Substitutions in an antibody Fv against a DUF433 domain-containing protein

Our target is a DUF433 domain-containing protein from unclassified Halobacteriales: MARSETDGRPIVRTEGTLGGDPRIEGTRIGVHHVVYPILEGEYSIEHMVTVTYPDLSERDVLSALAYYIEHREEVDRVRRENDRVPENAITGPEDLPPELRSE

Our starting antibody Fv, numbered sequentially along each chain, is: VH: EVQLQQSGAELVKPGASVKLSCTASGFSPDDPFFHWVKQRPEQGLEWIGRINPDNGNTKYDPKFQGKATITADTSSNTAYLQLSSLTSEDTAVYYCARGDDMEYWGQGTTLTVSS VL: DIVLTQSQKFMSTSVGDRVSVTCKASQNIGGLFAWYQQKPGQSPKALIYSATYRESGVPDRFTGSGSGTDFTLTISNVQSEDLAEYFCQQSLGGLATFGGGTKLEIK

This is the structural model for those sequences.
């Protein structure tokens, strides 16, 4: 039986791996590691599977993108939680220097 | 629990070849790769290469192409590192490692190349 | 070829201190980055993967940070058992390289 190459690996969540964040099964590569470089125009799908993550298939990347489309809020939260907020970062209007507050 | 058991210390003459082994026991991790790492006395870690035992595919650091040959035997869950044309520069401890981020390490094999 | 530079080969600190070990990549590697600890006479031990995630069993006082080219391992409340050499590692493209190592001495 010829194996179809149309399906990527499933997206799973496992306590203790990437803090429970959604990831490609069998890897420590999170959905957030894959989707944002592509969505922000930094890398193509081809670049991701030939240069960055050569052990992923294009179908694996498509699985991550499909998961993102269905779970945007979750994955965006994961990205925000994994981004470091610089010390003294502005996190709300009250953190702005006085000259930047609109009164 | 994953354990990596490496073959015993080797004392060999310059110009010879040697084959070191690393046998995995316990569970089989999702990540299939065996990695080999060299550490010369009082020096840092040098990644040699890796093998996917399921298909035999290898990747090597360019410094070790022509020096190192990595093979595997899936039936015994063992990876091998063959080093050819040995010189004193090959005297080192050789580690095997497994896992997505090389989180499982063997005990190391000391290779001494001396005339 | 990707080069990882640990500019400090030796660092000295005291129990209870906070110390930071740095590592710089010669090109953007995103978060394909890890930290390893090697105590005298022992095999290396994985500490941090994907730049910021602790391996199982690693104390909370070990924190990884950074992305792209500049990475830091921070050890808060240093303990005597943290005497070790610390290596950074990158894995872009399925190829790995290690930094030259930073030996942490505890007074």
């Amino acid at each position: 039986m010829a194996r179809s190459e149309t399906d990527g690996r499933p997206i799973v969540r496992t306590e203790g791996t990437l803090g429970g964040d959604p990831r490609i099964e069998g890897t420590r590569i999170g959905v957030h590691h894959v989707v944002y470089p592509i969505l922000e125009g930094e890398y193509s799908i081809e670049h991701m599977v030939t240069v960055t993550y050569p052990d992923l298939s294009e179908r694996d990347v498509l699985s991550a993108l499909a998961y993102y489309i269905e779970h945007r809020e979750e994955v965006d939260r994961v990205r925000r939680e994994n981004d470091r907020v610089p010390e003294n970062a502005i996190t709300g209007p009250e953190d702005l220097p006085p000259e930047l507050r609109s009164e | 629990e994953v354990q990596l058991q490496q073959s015993g210390a080797e004392l060999v003459k310059p110009g010879a070849s040697v084959k070191l082994s690393c046998t995995a026991s316990g569970f089989s991790p999702d990540d299939p790769f065996f990695h080999w790492v060299k550490q010369r006395p009082e020096q840092g870690l040098e990644w040699i290469g890796r093998i996917n035992p399921d298909n035999g595919n290898t990747k090597y650091d360019p410094k070790f192409q022509g020096k190192a040959t990595i093979t595997a035997d899936t039936s015994s869950n063992t990876a091998y590192l063959q080093l050819s044309s040995l010189t004193s520069e090959d005297t080192a401890v050789y580690y095997c490692a497994r896992g997505d981020d090389m989180e499982y390490w063997g005990q190391g094999t000391t290779l001494t190349v001396s005339s | 070829d990707i080069v990882l530079t640990q500019s400090q080969k030796f660092m000295s600190t005291s129990v209870g201190d906070r110390v930071s070990v740095t590592c710089k990549a010669s090109q953007n590697i995103g978060g394909l980055f890890a930290w390893y600890q090697q105590k005298p006479g022992q095999s290396p031990k994985a500490l941090i993967y994907s730049a910021t995630y602790r391996e199982s069993g690693v104390p909370d006082r070990f924190t990884g940070s950074g992305s792209g080219t500049d990475f830091t391992l921070t050890i808060s409340n240093v303990q005597s058992e943290d005497l070790a050499e610390y290596f950074c590692q990158q894995s872009l493209g399925g190829l790995a390289t290690f930094g030259g190592g930073t030996k942490l001495e505890i007074k």

Every structure and binding change we discuss is a computational prediction, not an experimental observation.

Trial 1. We begin with heavy-chain Asp31Thr/Arg50Lys and light-chain Gly93Tyr. Asp31 grazes target Gly26, Arg50 forms a salt bridge with target Asp55, and Gly93 makes backbone hydrogen bonds with target Val51 and Thr52. The variant shows poorer predicted binding, so the starting design remains the parent sequence, the one we build on and compare against. Lys50 keeps the salt bridge, Thr31 has no steady partner, and Tyr93 rests on Val51, keeping that backbone bond but losing the one to Thr52. The pose shifts, and heavy-chain Asp30 leaves target Gly26. A bulky ring in place of glycine may be responsible, but we cannot separate the three changes.

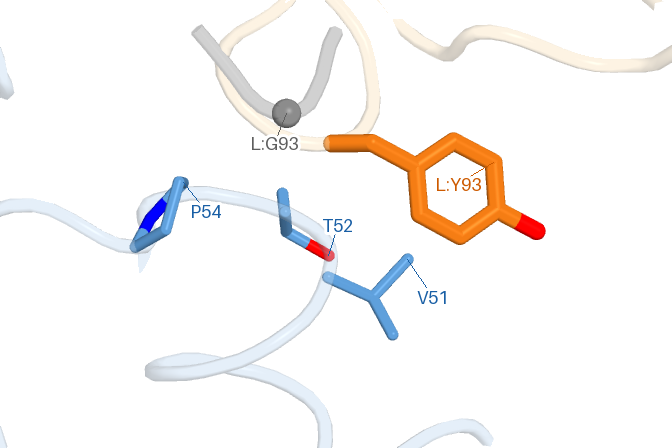
Light-chain Gly93Tyr with target Val51, Thr52 and Pro54, showing the old side chain in gray, the new one in orange and the target's residues in blue. These views use one predicted model apiece and draw its polar contacts as dashes; the description keeps to bonds found in a majority of the models.

Trial 2. Light-chain Leu32Trp replaces a leucine in CDR-L1 that lies against target Tyr53. Modeling suggests that the binder loses a great deal of affinity, and we keep the parent sequence. No reliable pose emerges, so we have no new contacts to read. The indole may simply be too large for this spot.

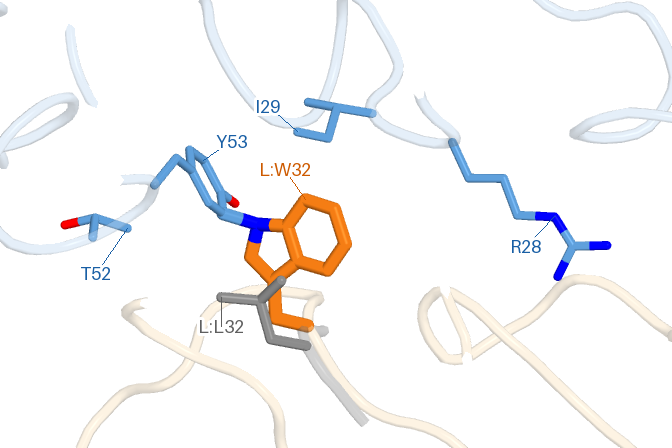
Light-chain Leu32Trp with target Arg28, Ile29, Thr52 and Tyr53.

Trial 3. In CDR-H3, heavy-chain Asp100Trp replaces an aspartate that touches target Thr27 and Arg28 without forming a salt bridge. Due to this substitution, the predicted interaction is greatly reinforced, and the variant becomes the parent sequence. Trp100 keeps both contacts and extends to target Ile29 and Asp55. Elsewhere, heavy-chain Asp30 trades target Gly26 for a salt bridge with Arg23, and heavy-chain Lys59 meets target Pro54. Arg28 already pairs with heavy-chain Asp101 and Glu103 and light-chain Glu55, so a broad ring that buries surface probably offers more than another acid does.

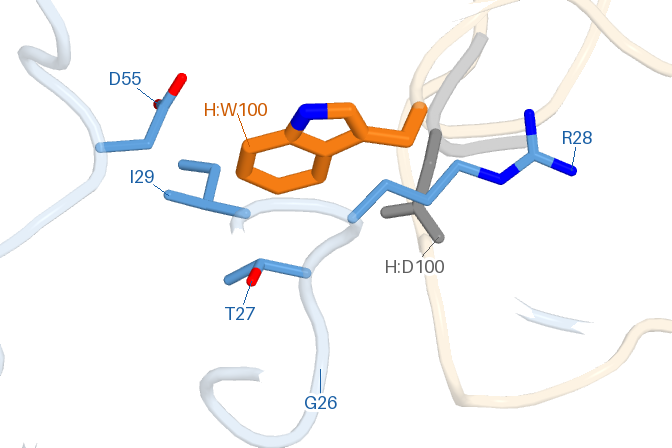
Heavy-chain Asp100Trp, the old binder laid onto the new pose, with target Thr27, Arg28, Ile29 and Asp55.

Trial 4. Light-chain Leu32Ala shortens the side chain that meets target Tyr53. With this substitution, the computed affinity falls, and the parent sequence stands. Alanine makes no lasting contact, which suggests that leucine's nonpolar reach to the tyrosine matters.

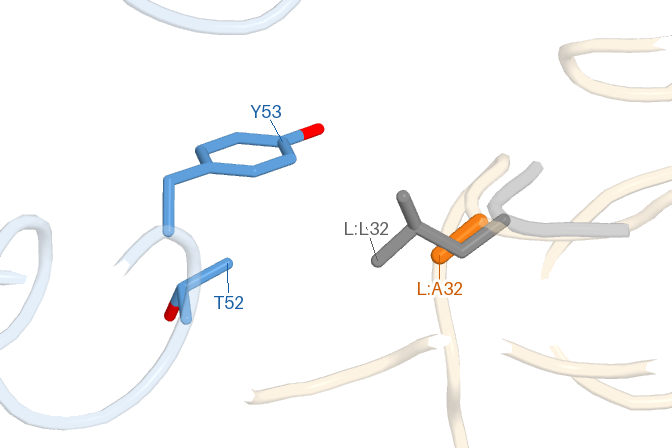
Light-chain Leu32Ala with target Thr52 and Tyr53.

Trial 5. Heavy-chain Asp30Glu lengthens the CDR-H1 acid that pairs with target Arg23. The predicted outcome for engagement of the target is essentially no change, so we keep aspartate. Glu30 holds the salt bridge and touches target Gly26, but it also approaches the like charge of target Glu25. The added contact and the repulsion may cancel.

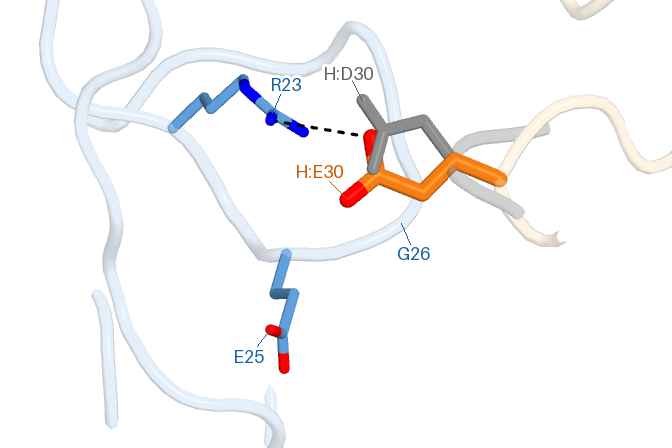
Heavy-chain Asp30Glu with target Arg23, Glu25 and Gly26.

Trial 6. Light-chain Tyr53Arg takes us to CDR-L2, where the tyrosine lies against target Leu18 and Asn82 and hydrogen-bonds to Asp21, His32 and Asn82. With arginine, the modeled binder appears to bind less tightly, and we set it aside. Arg53 still touches Leu18, bonds to its backbone and to Asn82, and forms a salt bridge with Asp21, but the His32 bond and the packing against Asn82 are gone. The new polar contacts apparently do not make up for a rigid ring, perhaps because arginine is costly to immobilize and strip of water.

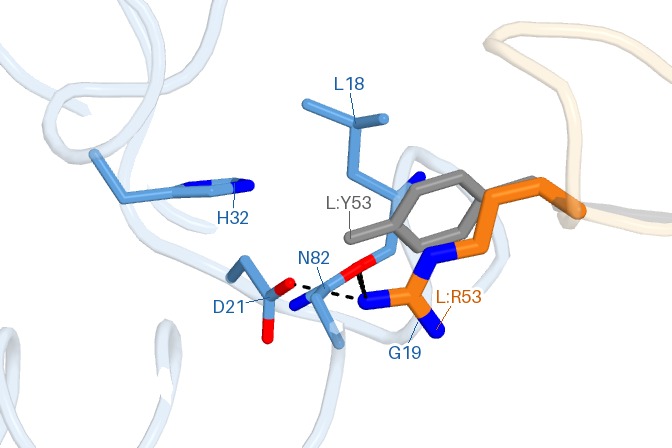
Light-chain Tyr53Arg with target Leu18, Asp21, His32 and Asn82.

Trial 7. Light-chain Gly31His adds a side chain at a CDR-L1 position with no steady target contact. The Gly31His variant shows better predicted binding and becomes the parent sequence. His31 settles against target His33 and Tyr53 and hydrogen-bonds to that tyrosine. Its ring seems to fill unused space, supplying packing and a polar partner at once.

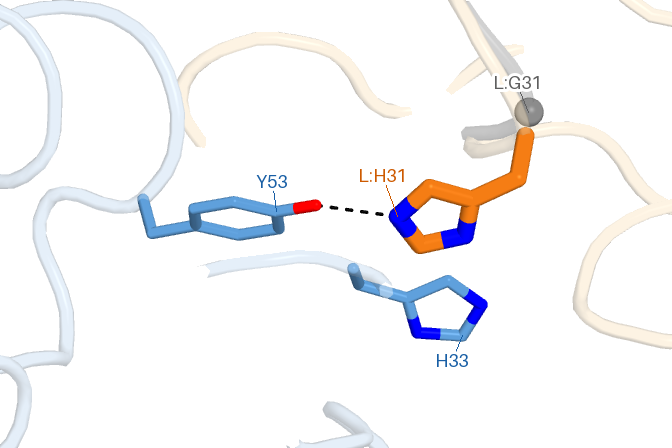
Light-chain Gly31His with target His33 and Tyr53.

Trial 8. Next come heavy-chain Asp31Glu and light-chain Ser50Arg/Tyr53Asp. Asp31 has no stable partner, Ser50 brushes target Leu18, Arg28 and His33, and Tyr53 contacts target Leu18, Asp21 and Asn82. Modeling suggests a large loss of affinity, so the parent sequence stays. Glu31 remains unengaged, Arg50 bonds to the Arg28 backbone and leans on His33, and Asp53 retains only Leu18. Heavy-chain Trp100 gains target Gly26, while light-chain Ser65 loses target Pro86. Swapping a ring for an acid near target Asp21 is a plausible cause, though Arg50 could also contribute.

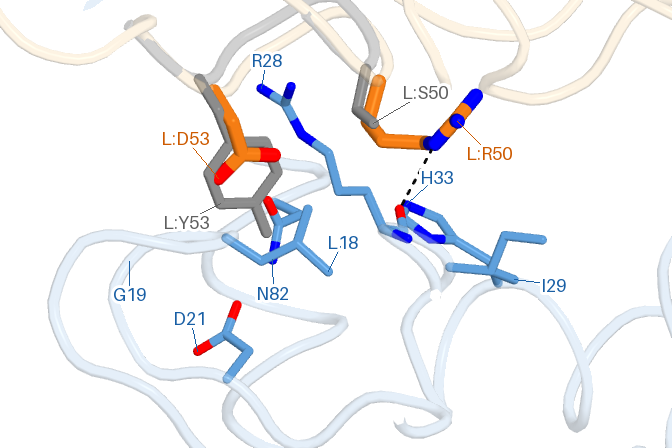
Light-chain Ser50Arg/Tyr53Asp with target Leu18, Asp21, Arg28, His33 and Asn82.

Trial 9. Here heavy-chain Lys59Ile accompanies light-chain Leu32Asn/Glu55Trp. The old residues contact target Pro54, Tyr53 and Arg28, respectively, Glu55 through a salt bridge. Due to these substitutions, the predicted interaction is severely undermined, and none is kept. Ile59 lets go of Pro54, Asn32 still meets Tyr53, and Trp55 lies against Arg28 with no charge to offer. Heavy-chain Asp101 also loses its bridge to Arg28. Heavy-chain Asp31 gains one, and light-chain Asn28 and Thr52 bond to target Glu42 and Asn82, respectively. Disturbing the original acids around Arg28 may outweigh those gains, but that effect is not isolated.

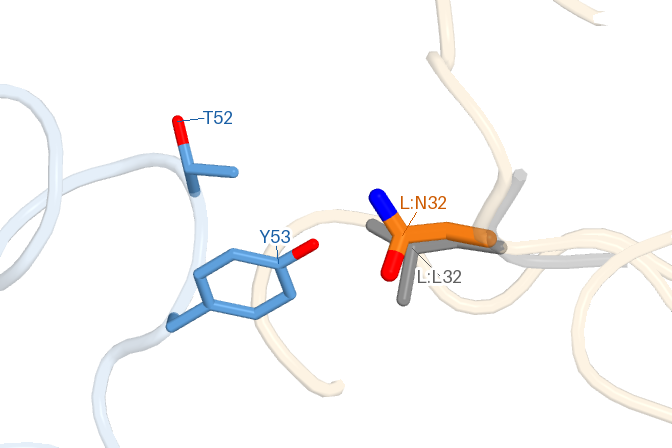
Light-chain Leu32Asn with target Thr52 and Tyr53.

Trial 10. Light-chain His31Asp replaces the ring that touches target His33 and Tyr53. With aspartate, the predicted affinity falls, so histidine stays. Asp31 hydrogen-bonds to His33 but gives up the packing and the bond to Tyr53. A polar contact alone seems a poor replacement for the ring.

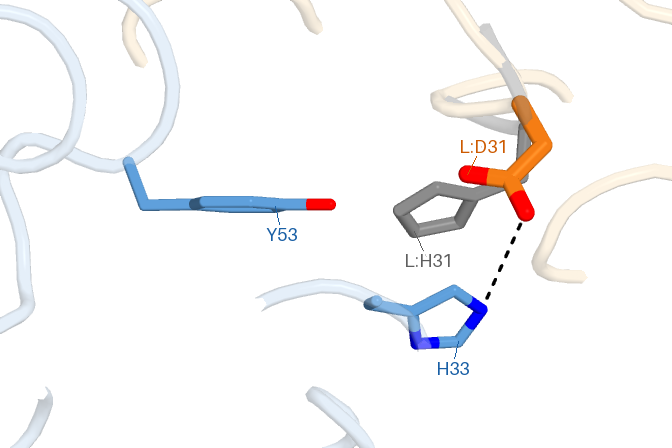
Light-chain His31Asp with target His33 and Tyr53.

Trial 11. Now consider heavy-chain Asp101Leu with light-chain Leu32Met/Gly93Lys. Asp101 pairs with target Arg28, Leu32 rests on target Tyr53, and Gly93 bonds to the backbone of target Thr52. The computed outcome for engagement is a large loss, leaving the parent sequence in place. The pose is too uncertain for contacts to explain this, although leucine certainly cannot make the salt bridge of Asp101.

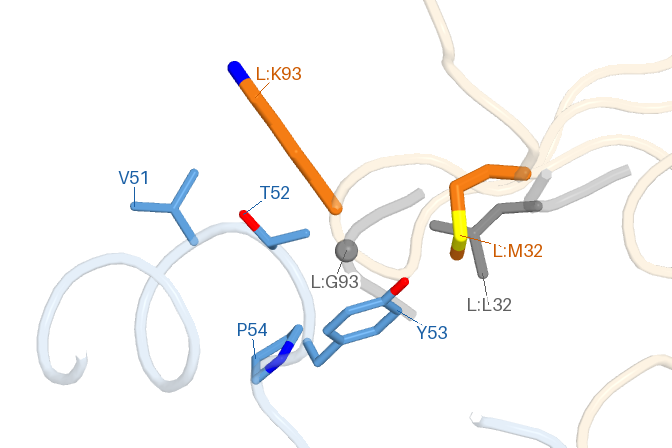
Light-chain Leu32Met/Gly93Lys with target Val51, Thr52, Tyr53 and Pro54.

Trial 12. Heavy-chain Pro53Thr changes a CDR-H2 residue that has no persistent contact with the target. With threonine, the modeled binder appears to bind about as tightly, and we retain proline. Thr53 finds no partner either, which probably explains the indifference.

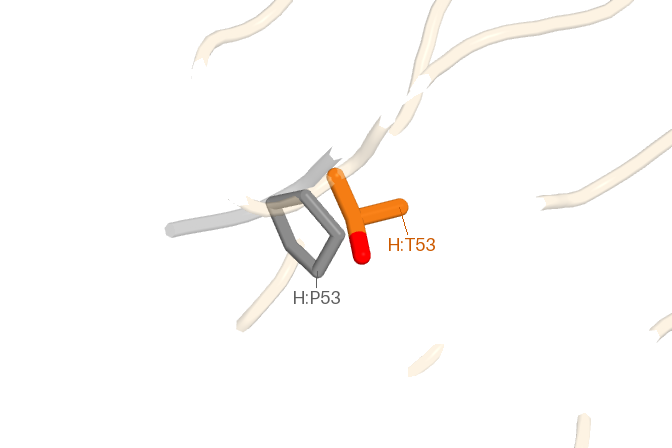
Heavy-chain Pro53Thr, with no target residue near enough to draw.

Trial 13. In light-chain Gly30Leu/Tyr53Phe/Ala96Ser, only the tyrosine starts with steady contacts, lying against target Leu18 and Asn82 and hydrogen-bonding to Asp21 and Asn82. The variant shows better predicted binding, and all three substitutions enter the parent sequence. Phe53 gives up those hydrogen bonds and rests on target Leu18 and Gly19. Leu30 just grazes target Tyr43, Thr52 and Tyr53, while Ser96 stays unengaged. The hydroxyl seems dispensable in this combination, but the contacts do not tell us which substitution brings the gain.

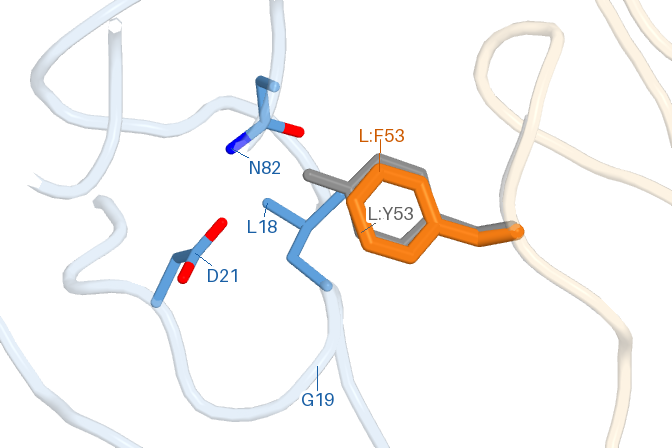
Light-chain Tyr53Phe, the old binder laid onto the new pose, with target Leu18, Gly19, Asp21 and Asn82.

Trial 14. We turn to light-chain His31Glu/Ser50His/Glu55Asp. His31 engages target His33 and Tyr53, Ser50 skims target Leu18 and Arg28, and Glu55 pairs with Arg28. Modeling suggests that affinity drops sharply, and the parent sequence is unchanged. Glu31 has no steady contact, His50 bonds to His33 and the Arg28 backbone, and Asp55 keeps the salt bridge. The pose shifts, bringing heavy-chain Asp30 and Trp100 against target Gly26. Losing His31 probably contributes, as in trial 10, though the other changes may add to the cost.

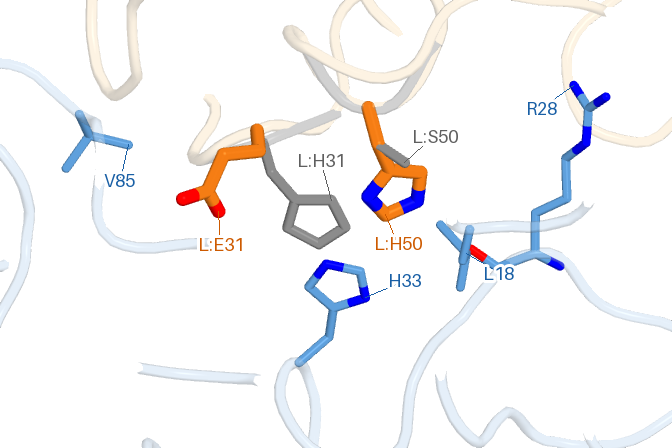
Light-chain His31Glu/Ser50His, the old binder laid onto the new pose, with target Leu18, Arg28, His33 and Val85.

Trial 15. Light-chain Leu32Ala returns, now with Leu30 and His31 beside it, again replacing the leucine that meets target Tyr53. Due to this substitution, the modeled interaction is undermined, and we keep leucine. Ala32 loses the contact, and a new bond from light-chain Arg18 to the backbone of target Asn88 does not compensate. The larger neighbors apparently cannot stand in for Leu32.

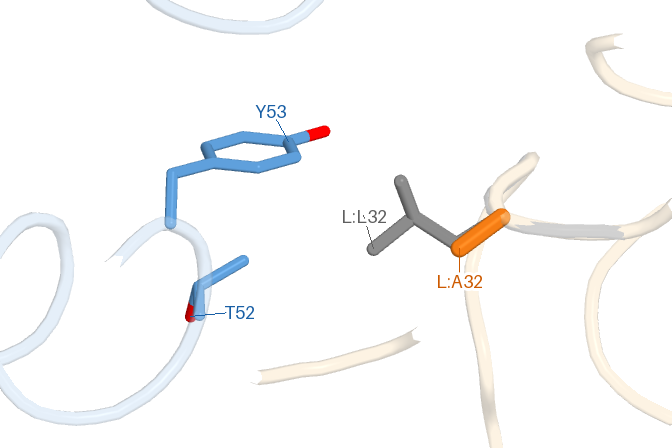
Light-chain Leu32Ala with target Thr52 and Tyr53.

Trial 16. Heavy-chain Trp100Asp and light-chain His31Gly/Phe53Tyr restore three starting residues. Trp100 spans target Thr27, Arg28, Ile29 and Asp55, His31 meets target His33 and Tyr53, and Phe53 covers target Leu18 and Gly19. With these reversions, the predicted affinity falls steeply, and the parent sequence stands. Asp100 only brushes the target, and Gly31 loses contact. Light-chain Tyr53 bonds again to target Asp21, His32 and Asn82, and light-chain Gly93 to target Val51. Given trials 3 and 7, the missing tryptophan and histidine likely outweigh those recovered hydrogen bonds.

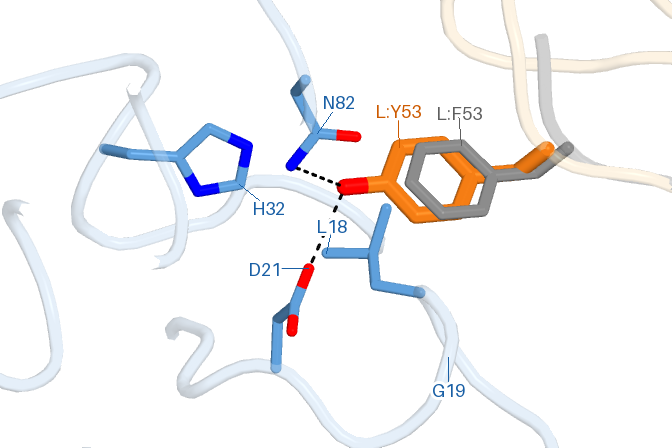
Light-chain Phe53Tyr with target Leu18, Gly19, Asp21, His32 and Asn82.

Our best design is therefore that of trial 13, carrying heavy-chain Asp100Trp and light-chain Gly30Leu/Gly31His/Tyr53Phe/Ala96Ser. Its interface is confidently modeled, and it is predicted to bind far better than the starting Fv.

Here is its sequence: VH: EVQLQQSGAELVKPGASVKLSCTASGFSPDDPFFHWVKQRPEQGLEWIGRINPDNGNTKYDPKFQGKATITADTSSNTAYLQLSSLTSEDTAVYYCARGWDMEYWGQGTTLTVSS VL: DIVLTQSQKFMSTSVGDRVSVTCKASQNILHLFAWYQQKPGQSPKALIYSATFRESGVPDRFTGSGSGTDFTLTISNVQSEDLAEYFCQQSLGGLSTFGGGTKLEIK

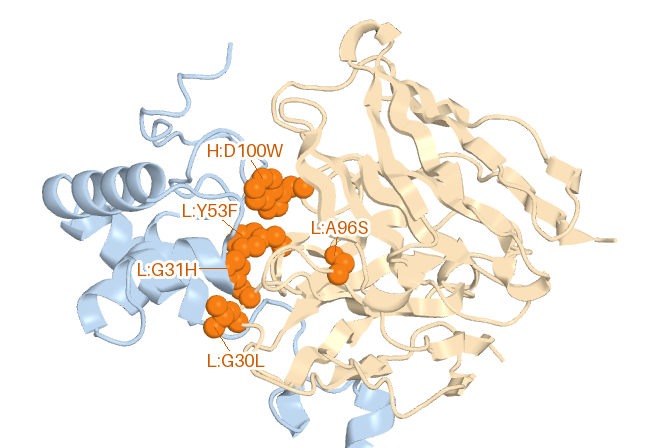
The whole final complex, with the target in pale blue, the binder in pale orange and the side chains that differ from the start as orange spheres.

So what does this target want? The predictions favor a broad aromatic side chain at heavy-chain 100, over target Thr27 to Ile29, with acids at heavy-chain 101 and 103 and light-chain 55 around target Arg28. Against target Tyr53, they favor a hydrogen-bonding histidine at light-chain 31 and a medium-sized nonpolar residue, leucine, at 32. Over target Leu18, they favor a ring at light-chain 53, alongside light-chain Tyr49. Heavy-chain Asp30 and Arg50 add salt bridges to target Arg23 and Asp55, and light-chain Gly93 holds the backbone of target Thr52.

On the light chain, the predictions argue against alanine or tryptophan at 32, an acid at 31 and a charged residue at 53. Replacing light-chain Ser50 or Gly93, or disturbing the acids around target Arg28, also looks risky, though we see those changes only in combinations. Throughout, well-placed rings and close packing tend to do more for predicted binding than extra polar contacts do.